Editing a minibinder against a bacterial cupin

Target, a bacterial cupin type-2 domain-containing protein (possibly one domain of it): MNTKSMVTAAMAFSATAAFAEPDRAVTVTRFNDQTTTAGSPDYFTGSVKVQSRFQAQSPARVGGGVVSFEPAARTAWHTHPLGQTLIVTEGAGRVQHWDGGIQEIGPGDVVWIPPGVKHWHGASSEVGMSHIAVAEALDGQTVEWMEHVTDEQYTKIDGGLD

Starting binder, 73 residues: MSEESLRYLRANLDRFAAREGADPDVDLDAVHDALAAYRRDGGPEAVERLPPRERELAEAFIEDYINSPFNVV

A model of the two together, with the target as the first chain:
């Protein structure tokens, strides 16, 4: 009687060589793990800090962060090629577009700055301000920085640069 | 890259070069072209091919402006 050999199929488990592609994972950047960066005097007047930065990976183009201004601190004049959204989270702020008056902004306010509009934003003279900033990149470009906002421009009571 | 985005890149490069007191003999057109390639391709090759002064300016601009935490403020 011929005994039939059973071929035992050994299941070779290939070691999983792949780990998840970094850009496919859902990530959480914890508040306590975030770096705070002091604002450069090239782009700001007064004391400013930036934290909670994010930048989407292609094909998304959105980026943002949390920006905190000490009293009287502000950005230089600038534009965004695809506009900018600000969401005020704390304190009392100011925003002004070129040819417009200063507008006061507070917690919960949403500011839309249209593409190409020259503007600045910052804190009021007596109270600091924090906001989220969100902007999209146009071929990697989000901003054109211009001149600093002078103390005269910052304190102009009669409605601005008409 | 679009014409508008190239204009934004050039305006910021010109401001940065003036701020840093760049040597007037620096070829800013070559620096701009290398930075545009850097942005488009995501790699350093065009910047690495620049002459030393142009390369140093381009690398400083990448660190200070392109990689800036302030580009979305």
């Amino acid at each position: 009687m011929n005994t039939k050999s059973m071929v035992t199929a050994a299941m070779a488990f290939s070691a999983t060589a792949a780990f998840a592609e970094p850009d496919r994972a859902v990530t959480v950047t914890r508040f306590n793990d975030q770096t705070t960066t002091a604002g450069s005097p090239d782009y700001f007047t007064g004391s400013v800090k930036v934290q909670s930065r994010f930048q989407a990976q292609s094909p998304a183009r959105v980026g943002g962060g949390v920006v905190s201004f000490e009293p009287a601190a502000r950005t230089a004049w600038h534009t965004h090629p695809l506009g900018q959204t600000l969401i005020v989270t704390e304190g009392a702020g100011r925003v002004q577009h070129w040819d417009g008056g200063i507008q006061e902004i507070g917690p919960g306010d949403v500011v839309w700055i249209p593409p190409g509009v020259k503007h600045w934003h910052g804190a009021s003279s007596e109270v600091g301000m924090s906001h989220i900033a969100v902007a999209e990149a146009l071929d990697g470009q989000t901003v054109e920085w211009m001149e600093h906002v002078t103390d005269e421009q910052y304190t102009k009571i009669d409605g601005g640069l008409d | 890259m679009s014409e508008e985005s190239l204009r934004y890149l050039r305006a910021n490069l010109d401001r940065f070069a003036a701020r840093e007191g760049a040597d007037p003999d620096v070829d800013l057109d070559a620096v701009h072209d290398a930075l545009a390639a850097y942005r488009r391709d995501g790699g350093p090759e065009a910047v690495e091919r620049l002459p030393p002064r142009e390369r140093e300016l381009a690398e400083a601009f990448i660190e200070d402006y392109i990689n800036s935490p302030f580009n979305v403020v």

The site combines target strands with loops around T37 to F44 and L138 to V143. The binder meets it with helix 1, parts of helices 2 and 4, and its C-terminal tail. Nothing here is measured: all structures and effects on binding are predicted. Each variant is built on and compared with the template, the best design so far. Edited positions always belong to the binder.

1. Problem: Do N to Q at position 12 and R to N at position 15 weaken the interaction? Solution: Yes, the predicted interaction weakens. In the template's helix 1, N12 hydrogen-bonds to the backbone of target V143 and W145, while R15 lies against W145 and M146. The variant has no reliable placement, so its contacts are unknown. Backbone hydrogen bonds need precise reach, which both edits may upset.

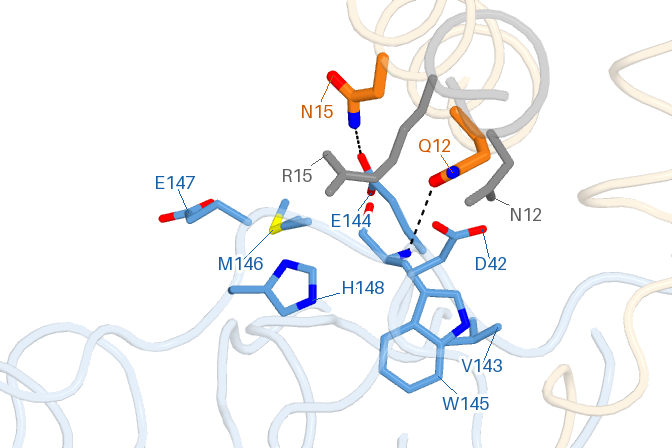
N to Q at 12 and R to N at 15 near target V143 to M146, with old side chains gray, new ones orange and target residues blue. Only one of the repeated predictions is pictured each time, with dashes for its possible hydrogen bonds; the description keeps to bonds found in a majority of the models.

2. Problem: If P to R at position 69 and F to M at position 70 were made, would binding suffer? Solution: Yes, predicted binding suffers greatly. In the tail, P69 touches target T37 and R53, and F70 nestles among T37 to S40, Y43, F44 and V50. The model cannot place the variant with confidence. Methionine may fill the ring's space poorly, and arginine could repel R53.

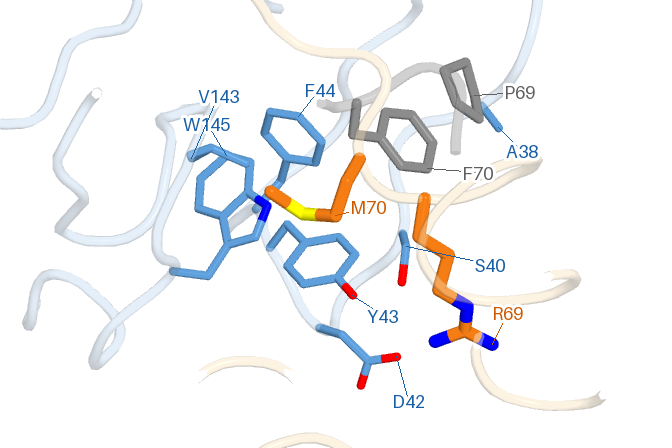
P to R at 69 and F to M at 70, overlaid on the template's pose, near target A38, S40, Y43 and F44.

3. Problem: Is this binder improved by N to T at position 67 and N to H at position 71? Solution: It appears not; predicted binding worsens. N67 in helix 4 only grazes target R53, while N71 in the tail bonds to T142 through its own backbone. The variant's position is uncertain, and these contacts leave the loss unexplained.

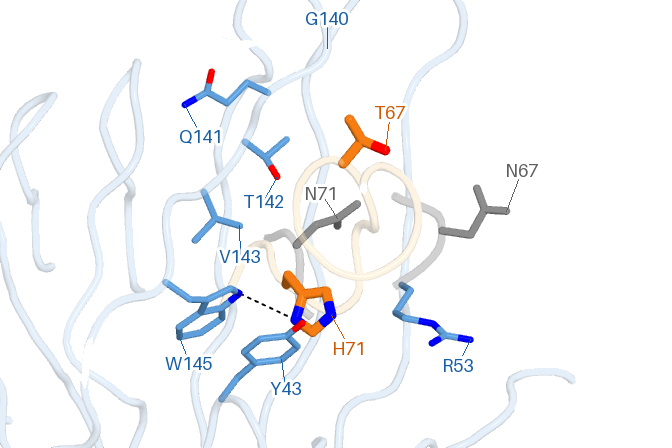
N to T at 67 and N to H at 71 near target R53 and T142.

4. Problem: Do Y to R at position 8 and D to R at position 64 improve binding, or are they a liability? Solution: Together they are a large predicted liability. Y8 in helix 1 hydrogen-bonds to target T79 and rests on P81, Q141, V143 and E144. D64 in helix 4 sits near the like-charged target D42, so reversing its charge might seem helpful. Yet no dependable complex emerges, and neither edit can be singled out.

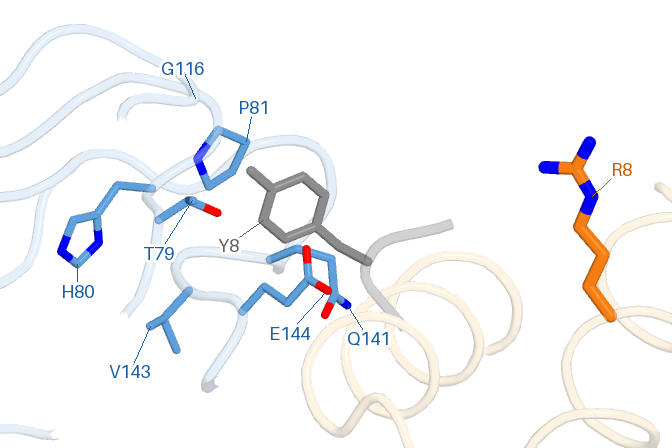
Y to R at 8, overlaid on the template's pose, near target T79, P81 and E144.

5. Problem: Any binding penalty from L to M at position 9 and R to E at position 19? Solution: Yes, a penalty is predicted. In helix 1, L9 leans on target Q141 and R19 forms a salt bridge with D42. The new binding geometry is unresolved, but glutamate would replace that attraction with repulsion.

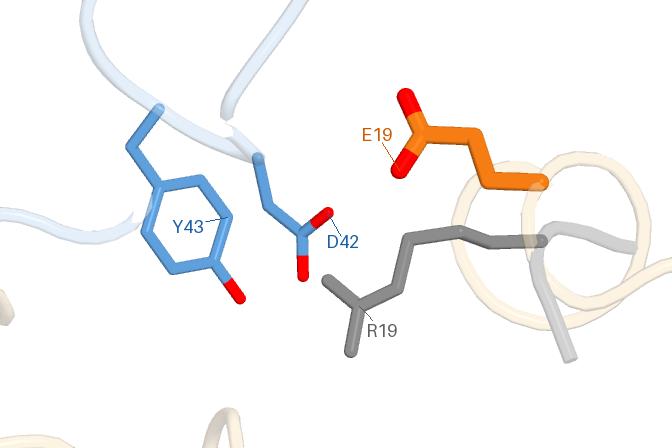
R to E at 19 near target D42 and Y43.

6. Problem: Do Y to V at position 8 and N to S at position 71 weaken the interaction? Solution: Yes, the predicted interaction weakens sharply. Valine cannot make Y8's side-chain hydrogen bond to target T79 and has less reach toward P81. Serine could in principle keep the backbone bond to T142. With no trustworthy pose, the cause stays open.

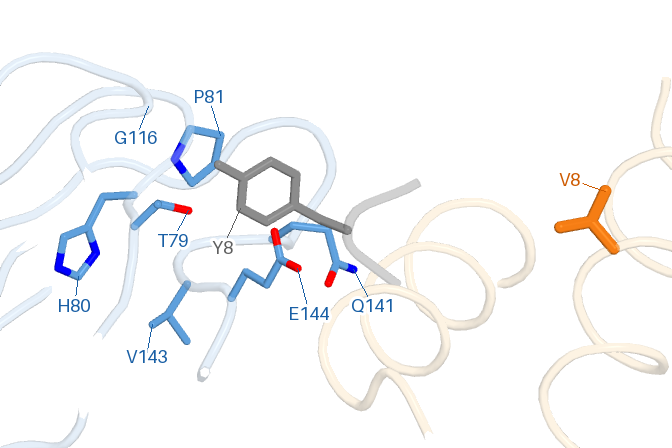
Y to V at 8, overlaid on the template's pose, near target T79, P81 and V143.

7. Problem: If P to K at position 69 and F to I at position 70 were made, would binding suffer? Solution: Yes, heavily, in the prediction. The variant finds no convincing fit. As in variant 2, a positive charge replaces proline near target R53 and the ring over F44 and V50 disappears, so either change could be responsible.

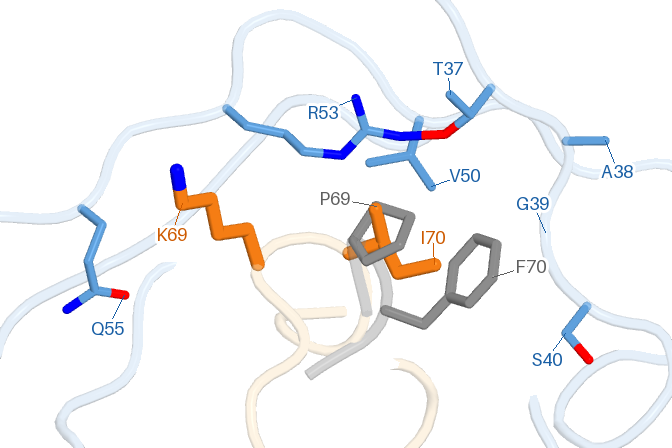
P to K at 69 and F to I at 70 near target T37 to S40, V50 and R53.

8. Problem: Is this binder improved by R to E at position 15 and R to E at position 39? Solution: It appears not; predicted binding is far worse. R15 hydrogen-bonds to the backbone of target M146, and R39 in helix 2 to that of G140. The variant cannot be reliably located on the target. Glutamate cannot donate such bonds, and the nearby target acids D139 and E144 may repel it.

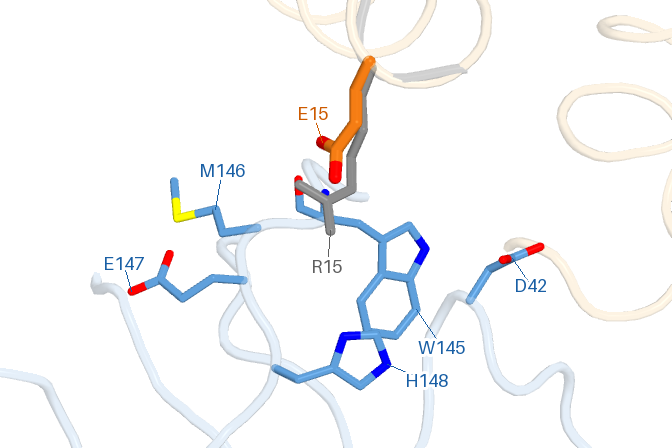
R to E at 15, overlaid on the template's pose, near target D42, W145 and M146.

9. Problem: Do Y to L at position 65 and V to L at position 72 improve binding, or are they a liability? Solution: They are a predicted liability. Y65 in helix 4 lies on target V143 and W145, while V72 in the tail fits against G63, G64 and T142. The new arrangement is uncertain. Losing a ring beside tryptophan, or crowding the glycines, could account for the drop.

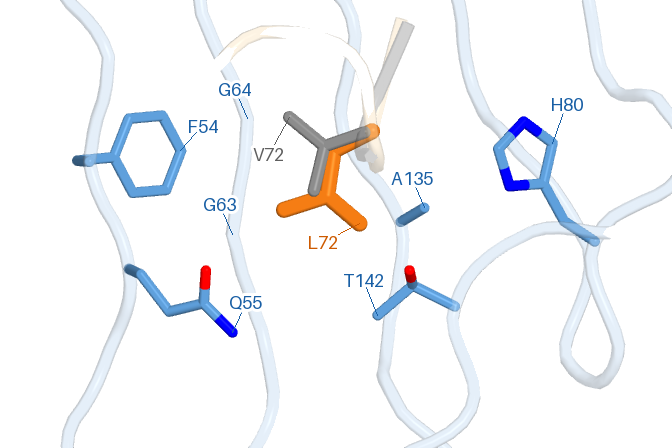
V to L at 72 near target G63, G64, A135 and T142.

10. Problem: Any binding penalty from A to R at position 11 and R to F at position 39? Solution: None; they bring a large predicted bonus. In helix 1, A11 merely touches target E144, whereas R11 forms a salt bridge with it, as R15 now does too. F39 gives up arginine's hydrogen bond but lies across D139 and G140. Binder S2 loses its bonds to D139. Charge pairing and broader loop coverage plausibly outweigh these losses. Both edits enter the template.

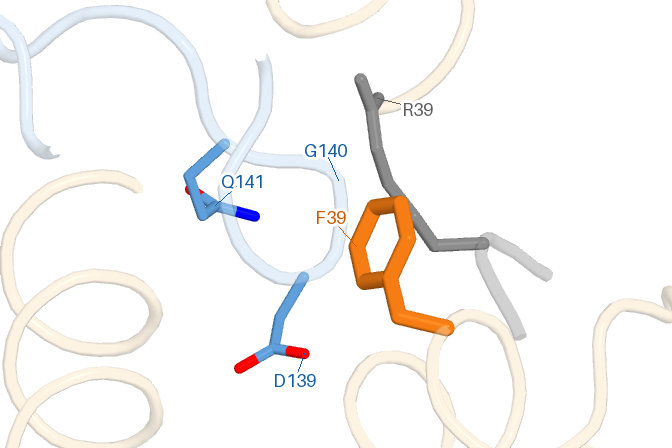
R to F at 39 near target D139, G140 and Q141.

11. Problem: Do N to H at position 12 and V to T at position 72 weaken the interaction? Solution: Yes, the predicted weakening is severe. N12 in this template hydrogen-bonds to target Q141 and the V143 backbone, and V72 touches G63, G64, A135 and T142. No clear binding mode remains. Histidine may misalign those bonds, while threonine puts a hydroxyl in place of a packing methyl.

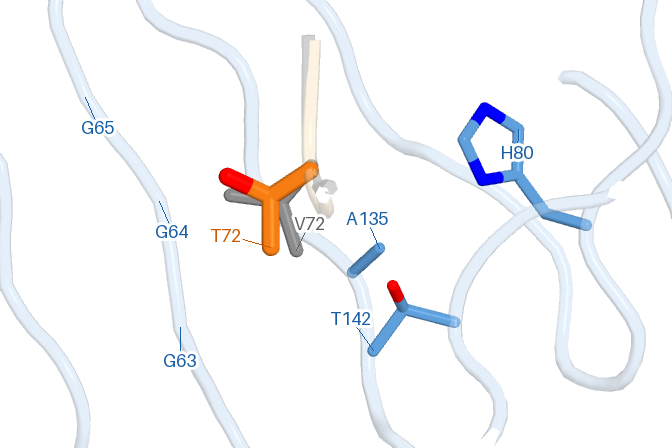
V to T at 72 near target G63, G64, A135 and T142.

12. Problem: If R to S at position 19 and F to E at position 39 were made, would binding suffer? Solution: Yes, binding is expected to suffer. R19 pairs with target D42 and hydrogen-bonds to Y43, but the short S19 makes no lasting contact. E39 keeps G140 and bonds to Q141, yet leaves the acidic D139. Binder R15 also loses its bridge to E144. The lost charge pairs probably matter more than the return of binder S2's bonds to D139.

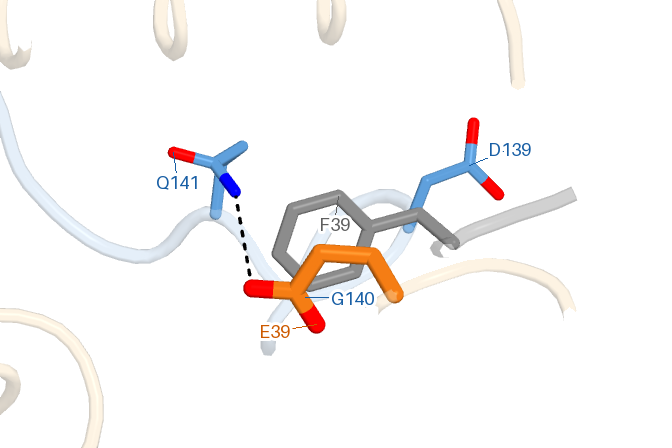
F to E at 39 near target D139, G140 and Q141.

13. Problem: Is this binder improved by N to F at position 71 and V to I at position 72? Solution: It appears not; predicted binding falls steeply. N71 holds target T142 through its backbone, and V72 sits close against G63 and G64. Both replacements are larger and may crowd the tail, though the modelled pose is too doubtful to confirm this.

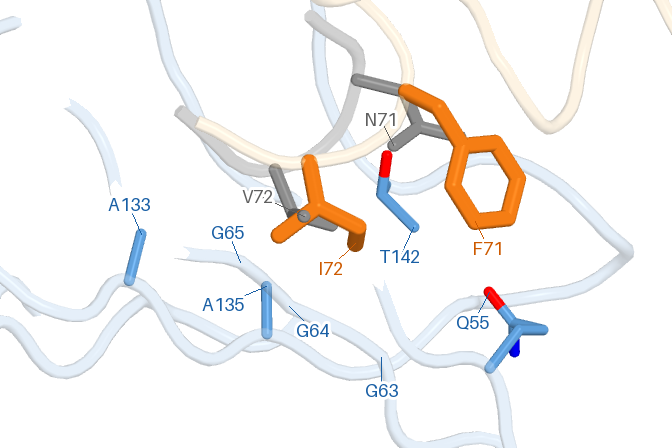
N to F at 71 and V to I at 72 near target G63, G64, A135 and T142.

14. Problem: Do L to Y at position 9 and F to L at position 70 improve binding, or are they a liability? Solution: They are a major predicted liability. Y9 keeps leucine's contact with target Q141 and adds a hydrogen bond to the D139 backbone. L70, however, misses A38 and Y43, which phenylalanine reaches. Binder V72 also slips from G63 and T142, and F39 from G140. A poorly seated tail is the likelier cause.

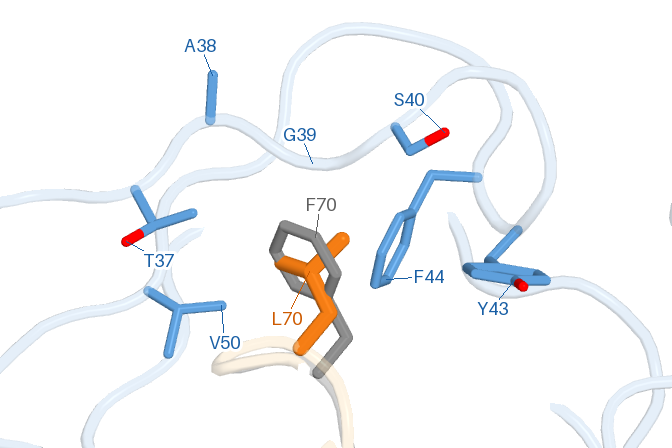
F to L at 70 near target T37 to S40, Y43, F44 and V50.

15. Problem: Any binding penalty from Y to R at position 8 and I to V at position 66? Solution: None; the prediction is a bonus. Of tyrosine's many contacts, R8 keeps only target P81, and V66 in helix 4, like isoleucine, just brushes G140 and Q141. The gain may lie in the tail, where the backbones of V72 and V73 gain hydrogen bonds to target Q84 and H78, respectively. R8 also appears in variant 4, so its partner edit or the template evidently matters. Both edits are carried forward.

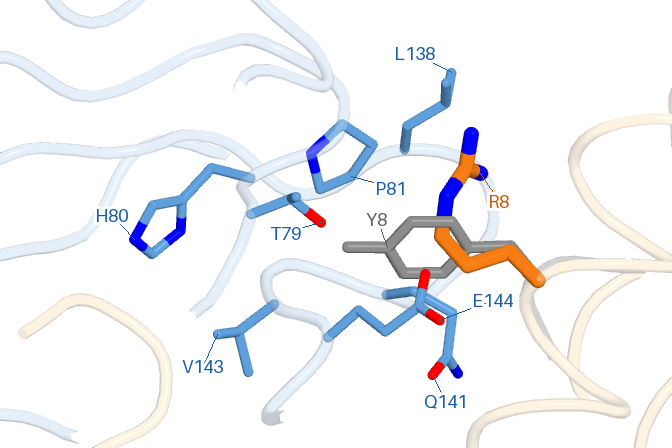
Y to R at 8 near target T79, P81 and E144.

16. Problem: Do R to Y at position 15 and Y to F at position 65 weaken the interaction? Solution: No, the predicted interaction tightens. Y15 trades a salt bridge with target E144 for packing against Y43 and W145, and binder R8 now bridges to E144. F65 loses a hydrogen bond to the W145 backbone but still rests on that residue. Aromatic packing with the charge pairing preserved may explain the gain. Both edits are kept.

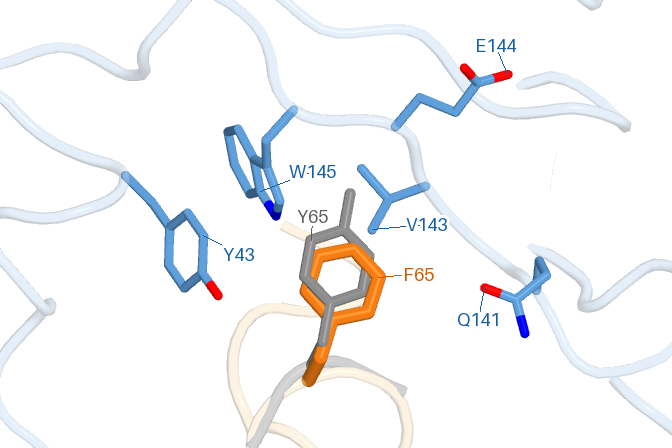
Y to F at 65 near target Y43, V143 and W145.

Variant 16 is the best design overall, with a confidently modelled interface and far better predicted binding than the start. It carries R8, R11, Y15, F39, F65 and V66.

Final binder: MSEESLRRLRRNLDYFAAREGADPDVDLDAVHDALAAYFRDGGPEAVERLPPRERELAEAFIEDFVNSPFNVV

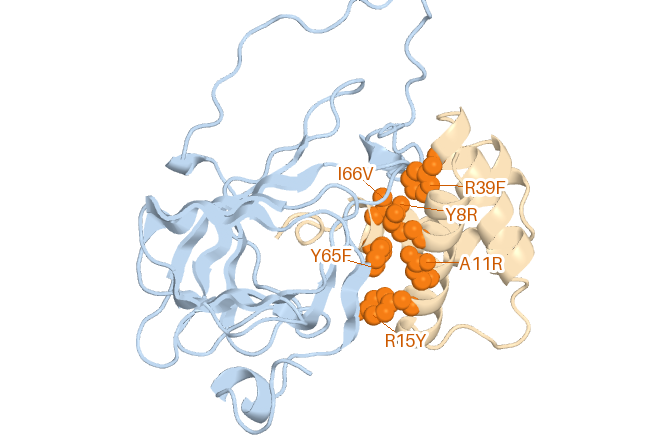
The final complex, with the target pale blue, the binder pale orange and side chains that differ from the start as orange spheres.

What does this target want? Every variant pairs two edits, so single-position preferences are inferences. The predictions favor arginines along binder helix 1, at 8 and 11 for target E144 and at 19 for D42, with N12 bonding to Q141 and the V143 backbone. They favor aromatic rings at binder 15 and 65 against target W145, and at 39 over G140.

In the tail, they favor keeping P69 and N71 beside target R53, F70 among Y43, F44 and V50, the compact V72 against G63 and G64, and V73 on F44 and V67, with backbone bonds to Q84 and T142. They argue against glutamate at binder 15, 19 or 39, a positive charge at 69, losing the ring at 65 or 70, and a larger or more polar side chain at 72.